User: The target is an HPt domain-containing protein from Flavobacteriales: MLDPNAPIFEVSEEVRNSILEVYLRDAKQSIGEIEFGTIQKNHEDVRKAAHKLKGASATIGATQMTNICRSMENPLMQNLEMLSELKNTFETLKKEIG
The starting antibody Fv, with each chain numbered sequentially, is: VH: QVQLQQSGPELVRPGASVKMSCKASGYTFTLYPMHWVKQRPGQALEWIGMIRPSSGKTTLNQKFRGKATLNVDKSSNTAYMQLSSLTSEDSAVYYCARYDAFDAYWGQGTTLTVSS VL: DIQMTQSPASLSASVGETVTITCRASENIYNNLTWYQQKQGKSPQLLVYNANYLAEGVPSRFSGSGSGTQFSLKINSLQPEDFGGYFCQHSSDDSYTFGGGTKLEVK

Every structure and outcome here is predicted, with no binding measurements behind it.

What does D to Y at light position 93 do?

Reply: The variant ranks lower than the start, which remains the incumbent. In CDR-L3, light D93 only grazes target I39, while tyrosine rests against target K41. Contacts appear elsewhere with target F36, I39 and Q40, but light S92 leaves target L80, a loss that may outweigh the gains.

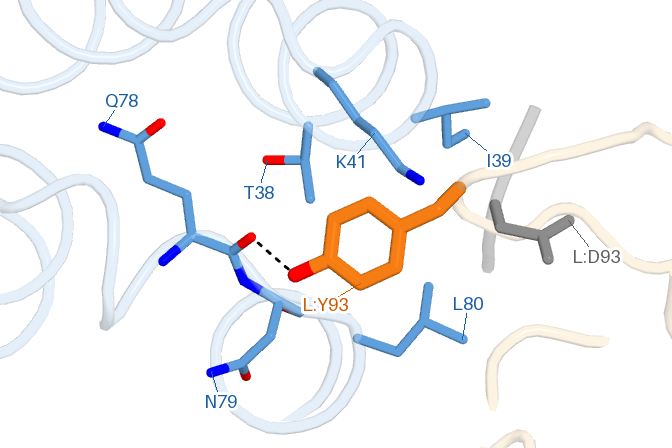
D to Y at light position 93 near target I39, K41 and L80, with the old side chain gray, the new one orange and target residues blue. Here and below, any dashes link polar atoms that lie close in one sampled model; a bond that most other predictions lack is treated as absent in the text.

User: And Y to I at light position 96?

Reply: Predicted affinity is far lower. Light Y96, in CDR-L3, merely brushes target F36 and I39, yet the isoleucine variant cannot be placed reliably on the target. Such faint contacts do not explain so large a drop.

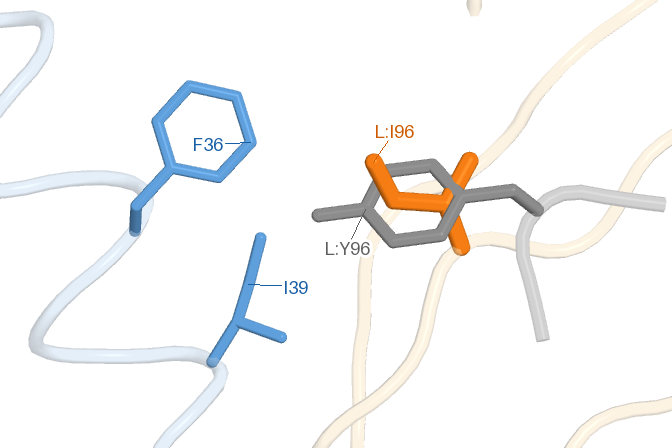
Y to I at light position 96, beside target F36 and I39.

User: What about Y to L at light position 30?

Reply: It comes out far behind in the prediction. Light Y30, in CDR-L1, lies against target L80 and E81, and with leucine no dependable binding arrangement emerges. Being hydrophobic is apparently not enough here.

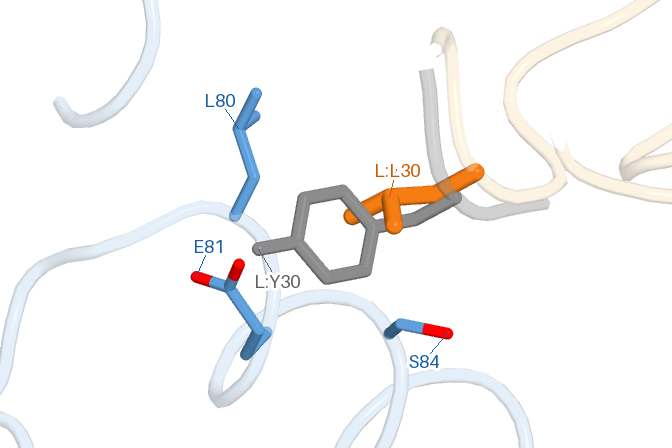
Y to L at light position 30, with target L80, E81 and S84.

User: How does N to Y at light position 31 fare?

Reply: It ranks far lower. Light N31, also in CDR-L1, sits against target S84 and hydrogen-bonds to it and to target N88. The variant's placement is uncertain, but a bulky ring may not fit so near the target helix.

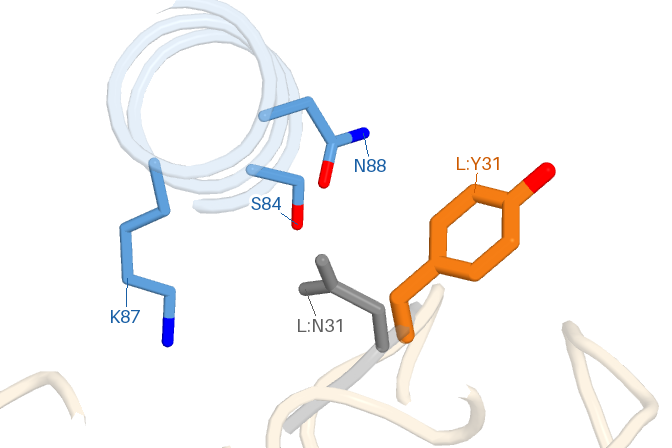
N to Y at light position 31, with target S84, K87 and N88.

User: And Y to N at light position 30?

Reply: This also ranks far lower, with no trustworthy model of the complex. A small polar amide probably cannot cover target L80 and E81 as the ring does.

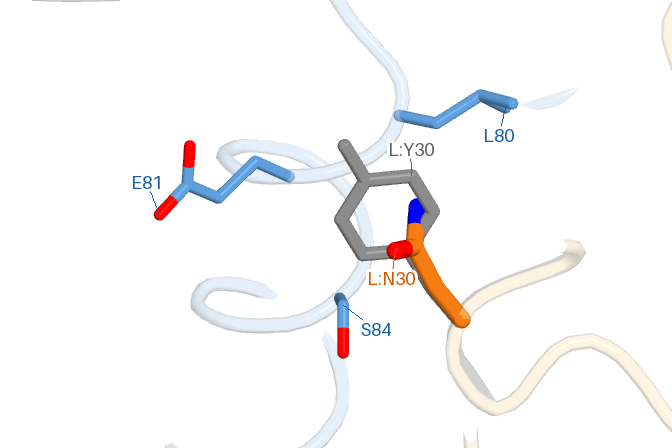
Y to N at light position 30, near target L80, E81 and S84.

User: What happens with Y to V at light position 49?

Reply: Predicted affinity is lower. Light Y49, a framework residue, leans on target E91 and hydrogen-bonds to it and to target K94. Valine hardly reaches E91, so it seems too short, even though heavy A101 gains contact with target I31.

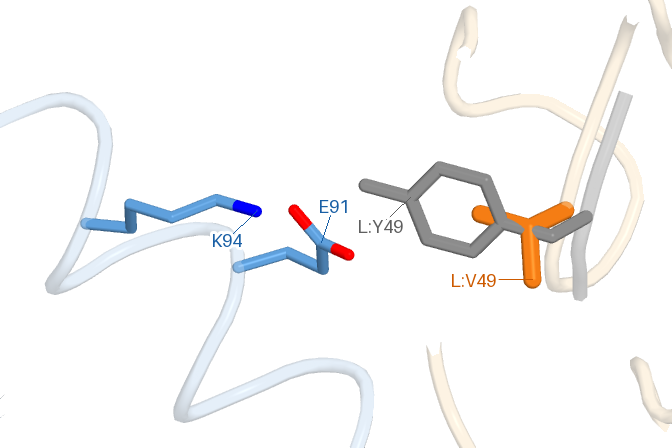
Y to V at light position 49, facing target E91 and K94.

User: What about L to S at heavy position 31?

Reply: The variant ranks higher and becomes the incumbent. Heavy L31, in CDR-H1, rests on target Q29, which serine only skims. The contacts do not explain the gain, though a small polar residue may suit these polar surroundings better.

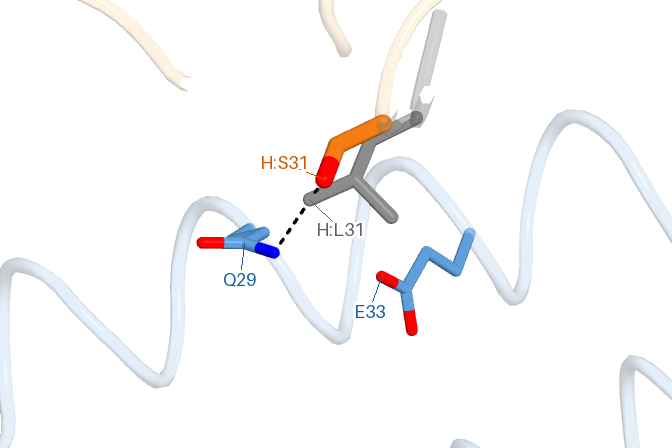
L to S at heavy position 31, with target Q29 and E33.

User: Suppose Y to Q at light position 30 comes with Y to V at light position 53?

Reply: The pair falls far behind in the prediction. Light Q30 keeps contact with target L80 but loses target E81. In CDR-L2, light V53 still meets target E91 but lacks tyrosine's hydrogen bond to target N88. Light N31 also loses its packing against target S84, while heavy F102 gains contact with target K87. Neither substitution can be blamed alone.

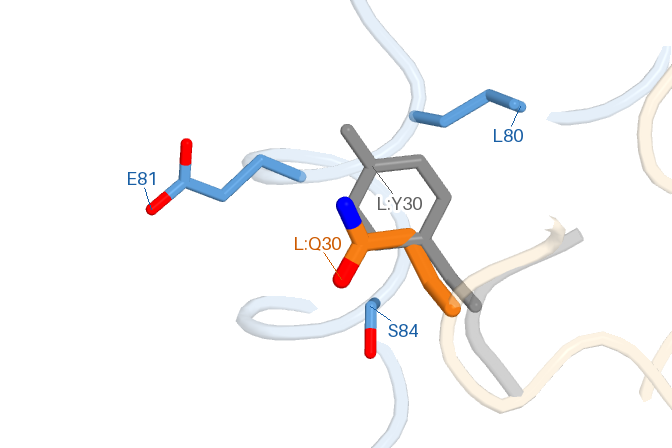
Y to Q at light position 30, near target L80, E81 and S84.

User: And R to W at heavy position 52?

Reply: It ranks lower. Heavy R52, in CDR-H2, lies against target F36 and forms a salt bridge with target D45. Tryptophan preserves the F36 contact but has no charge, so the missing bridge is the likely cost.

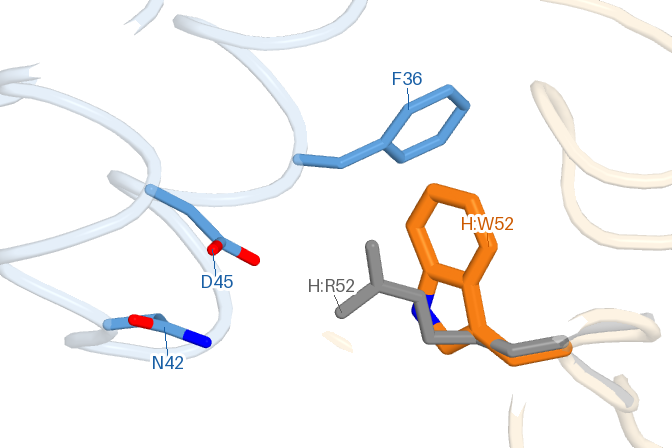
R to W at heavy position 52, with target F36, N42 and D45.

User: What does Y to F at light position 30 do?

Reply: Predicted affinity is about unchanged, and the incumbent keeps tyrosine. Phenylalanine covers target L80 and E81 in the same way. Together with the leucine and asparagine variants, this suggests that the ring matters and the hydroxyl is dispensable.

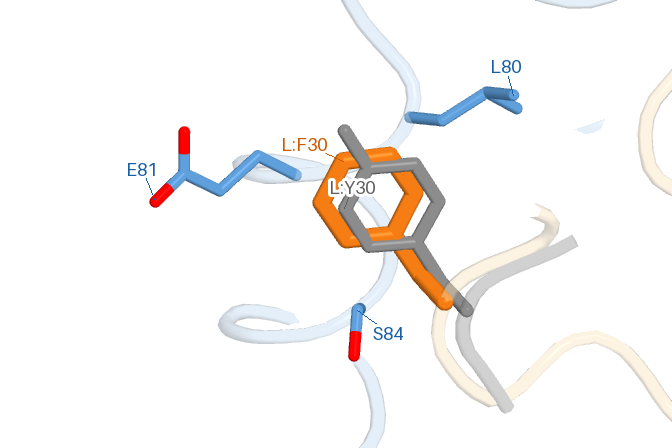
Y to F at light position 30, beside target L80, E81 and S84.

User: How about D to Y at light position 94?

Reply: It comes out ahead in the prediction and is carried forward. Light D94, in CDR-L3, scarcely meets target I39 and Q40. Tyrosine settles against target Q40 and K41, and its backbone hydrogen-bonds to that of target I39. Elsewhere, heavy T59 gains a hydrogen bond to target Q40, light N32 gains one to the backbone of target L80, and light H90 now contacts L80. The ring may help seat the loop, with effects across the interface.

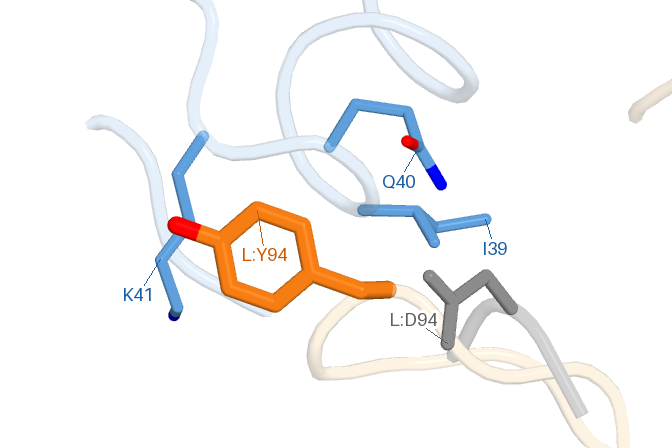
D to Y at light position 94, with target I39, Q40 and K41.

User: What about Y to K at light position 30 together with Y to E at light position 94?

Reply: The variant ranks far lower, and how it would sit on the target is unclear. Flexible charged side chains replace two rings, one lying on target L80 and E81, the other on target Q40 and K41. Lost aromatic packing is a plausible cause, but the two effects cannot be separated.

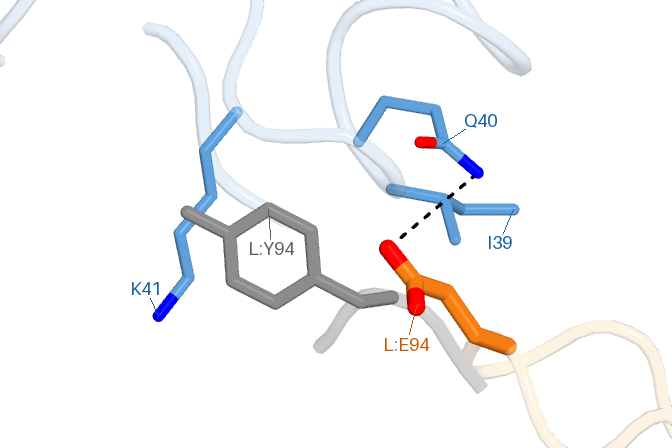
Y to E at light position 94, near target I39, Q40 and K41.

User: And N to G at light position 31?

Reply: Predicted affinity is higher, making this the incumbent. Asparagine's hydrogen bonds to target S84 and N88 give way to a bond from the glycine backbone to S84. Light N50 switches its hydrogen bond from target K87 to N88, and heavy Y32 loses contact with target Q29. Given tyrosine's poor showing here, removing bulk may let the loop fit the helix better.

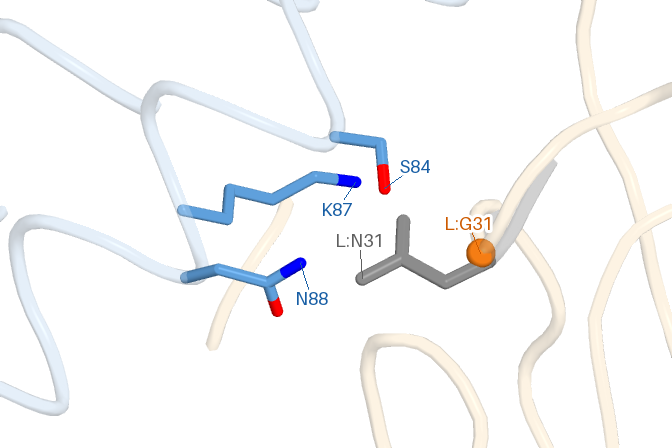
N to G at light position 31, with target S84, K87 and N88.

User: What does D to Y at light position 93 do in this incumbent?

Reply: It ranks lower again. Light D93 now has a salt bridge with target K41. Tyrosine trades that for packing against target T38, I39, K41 and L80, plus a hydrogen bond to the L80 backbone. Heavy A101 reaches target K87 and light Y94 bonds to the backbone of target Q40, but light H90 and S92 both leave L80. Light S92 loses that contact in both backgrounds, hinting that tyrosine disturbs the loop.

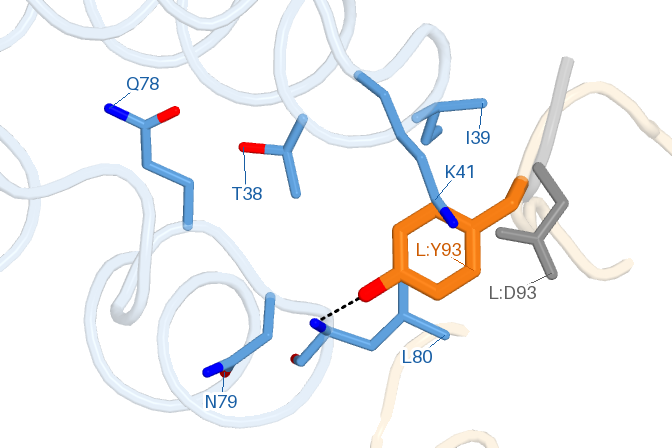
D to Y at light position 93, among target T38, I39, K41 and L80.

User: How does I to T at light position 29 fare?

Reply: It lands far behind in the prediction. Light I29, in CDR-L1, presses against target L80, whereas threonine makes no lasting target contact. Light H90 also loses L80, and the backbone bond to target S84 shifts from light G31 to light Y30. New contacts from heavy A101 to target K87 and from light Y94 to the target Q40 backbone do not compensate. Isoleucine probably supports a hydrophobic cradle around L80.

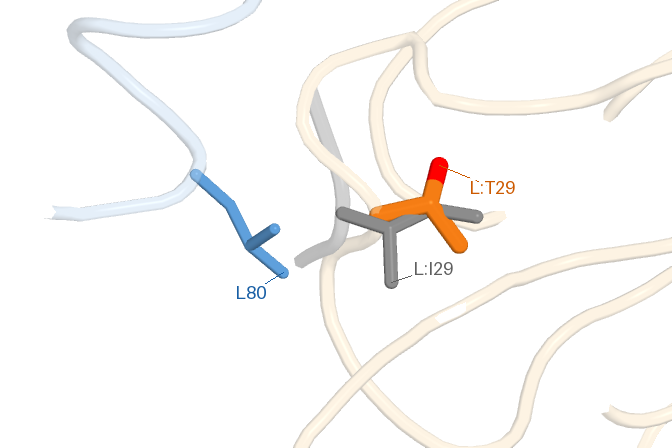
I to T at light position 29, beside target L80.

User: What about M to N at heavy position 50 with A to T at heavy position 101?

Reply: The pair ranks higher, and both substitutions join the incumbent. In CDR-H2, heavy N50 keeps methionine's contact with target F36 but gives up target Q40. In CDR-H3, heavy A101 offers a backbone hydrogen bond to target E35, while threonine bonds to E35 and also nestles against target I31 and K87. Its hydroxyl and methyl groups seem suited to this mixed surface, but neither substitution is tested alone.

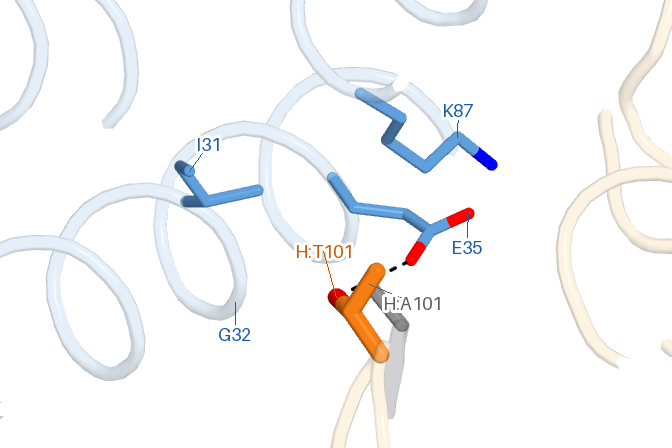
A to T at heavy position 101, with target I31, E35 and K87.

User: And Y to F at light position 49?

Reply: It ranks about level, so tyrosine stays. Phenylalanine still lies against target E91 but loses the hydrogen bond to it, and light I29 loses contact with target L80. Since valine ranks lower here, the ring's reach appears to matter more than the hydroxyl.

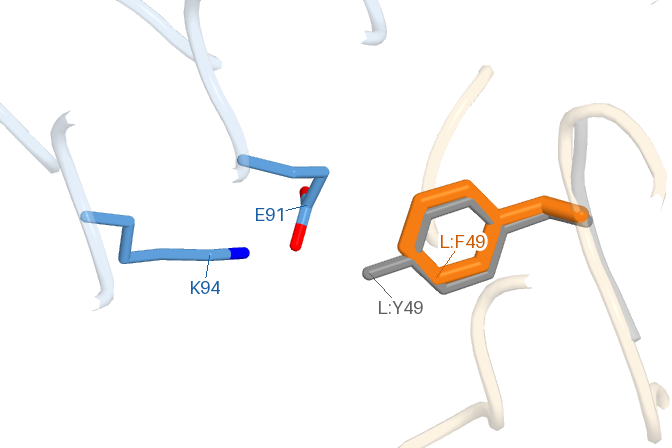
Y to F at light position 49, facing target E91 and K94.

User: Which design is best overall?

Reply: The incumbent, carrying heavy S31, N50 and T101 with light G31 and Y94. Its predicted affinity is far higher than the start's, and its interface is modelled with confidence.

Its sequence is: VH: QVQLQQSGPELVRPGASVKMSCKASGYTFTSYPMHWVKQRPGQALEWIGNIRPSSGKTTLNQKFRGKATLNVDKSSNTAYMQLSSLTSEDSAVYYCARYDTFDAYWGQGTTLTVSS VL: DIQMTQSPASLSASVGETVTITCRASENIYGNLTWYQQKQGKSPQLLVYNANYLAEGVPSRFSGSGSGTQFSLKINSLQPEDFGGYFCQHSSDYSYTFGGGTKLEVK

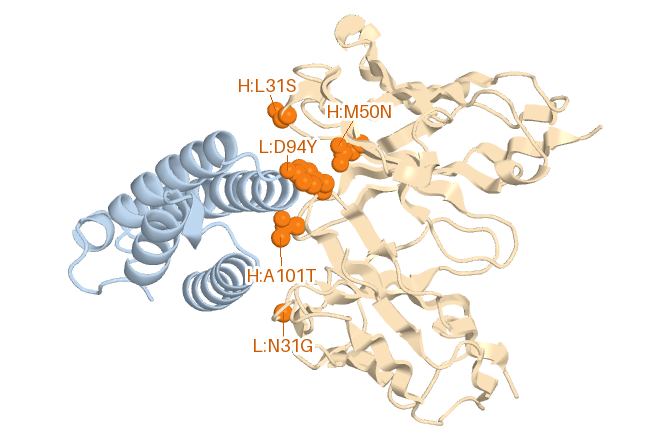
The whole final complex, with the target pale blue, the binder pale orange and the side chains that differ from the start as orange spheres.

User: What does this target want from a binder?

Reply: The predictions favor aromatic rings at light position 30 against target L80 and E81, at light 49 against target E91, and at light 94 against target Q40 and K41. They also favor keeping light Y96 near target I39 and hydrophobic light I29 beside target L80. Small residues do well at position 31 of both chains, with glycine in the light and serine in the heavy.

In the modelled interface, heavy F102 covers target K28, I31 and F90, and heavy N50 and T101 are favored as a pair. Opposite charges link heavy R52 to target D45, heavy D103 to target K28, and light D93 to target K41, although no variant tests heavy F102 or D103.

The predictions argue against tyrosine at light 31 or 93, against replacing the interface rings with smaller or charged side chains, and against giving up the heavy R52 salt bridge. Added contacts at one position do not ensure a higher rank, especially when neighboring residues lose theirs.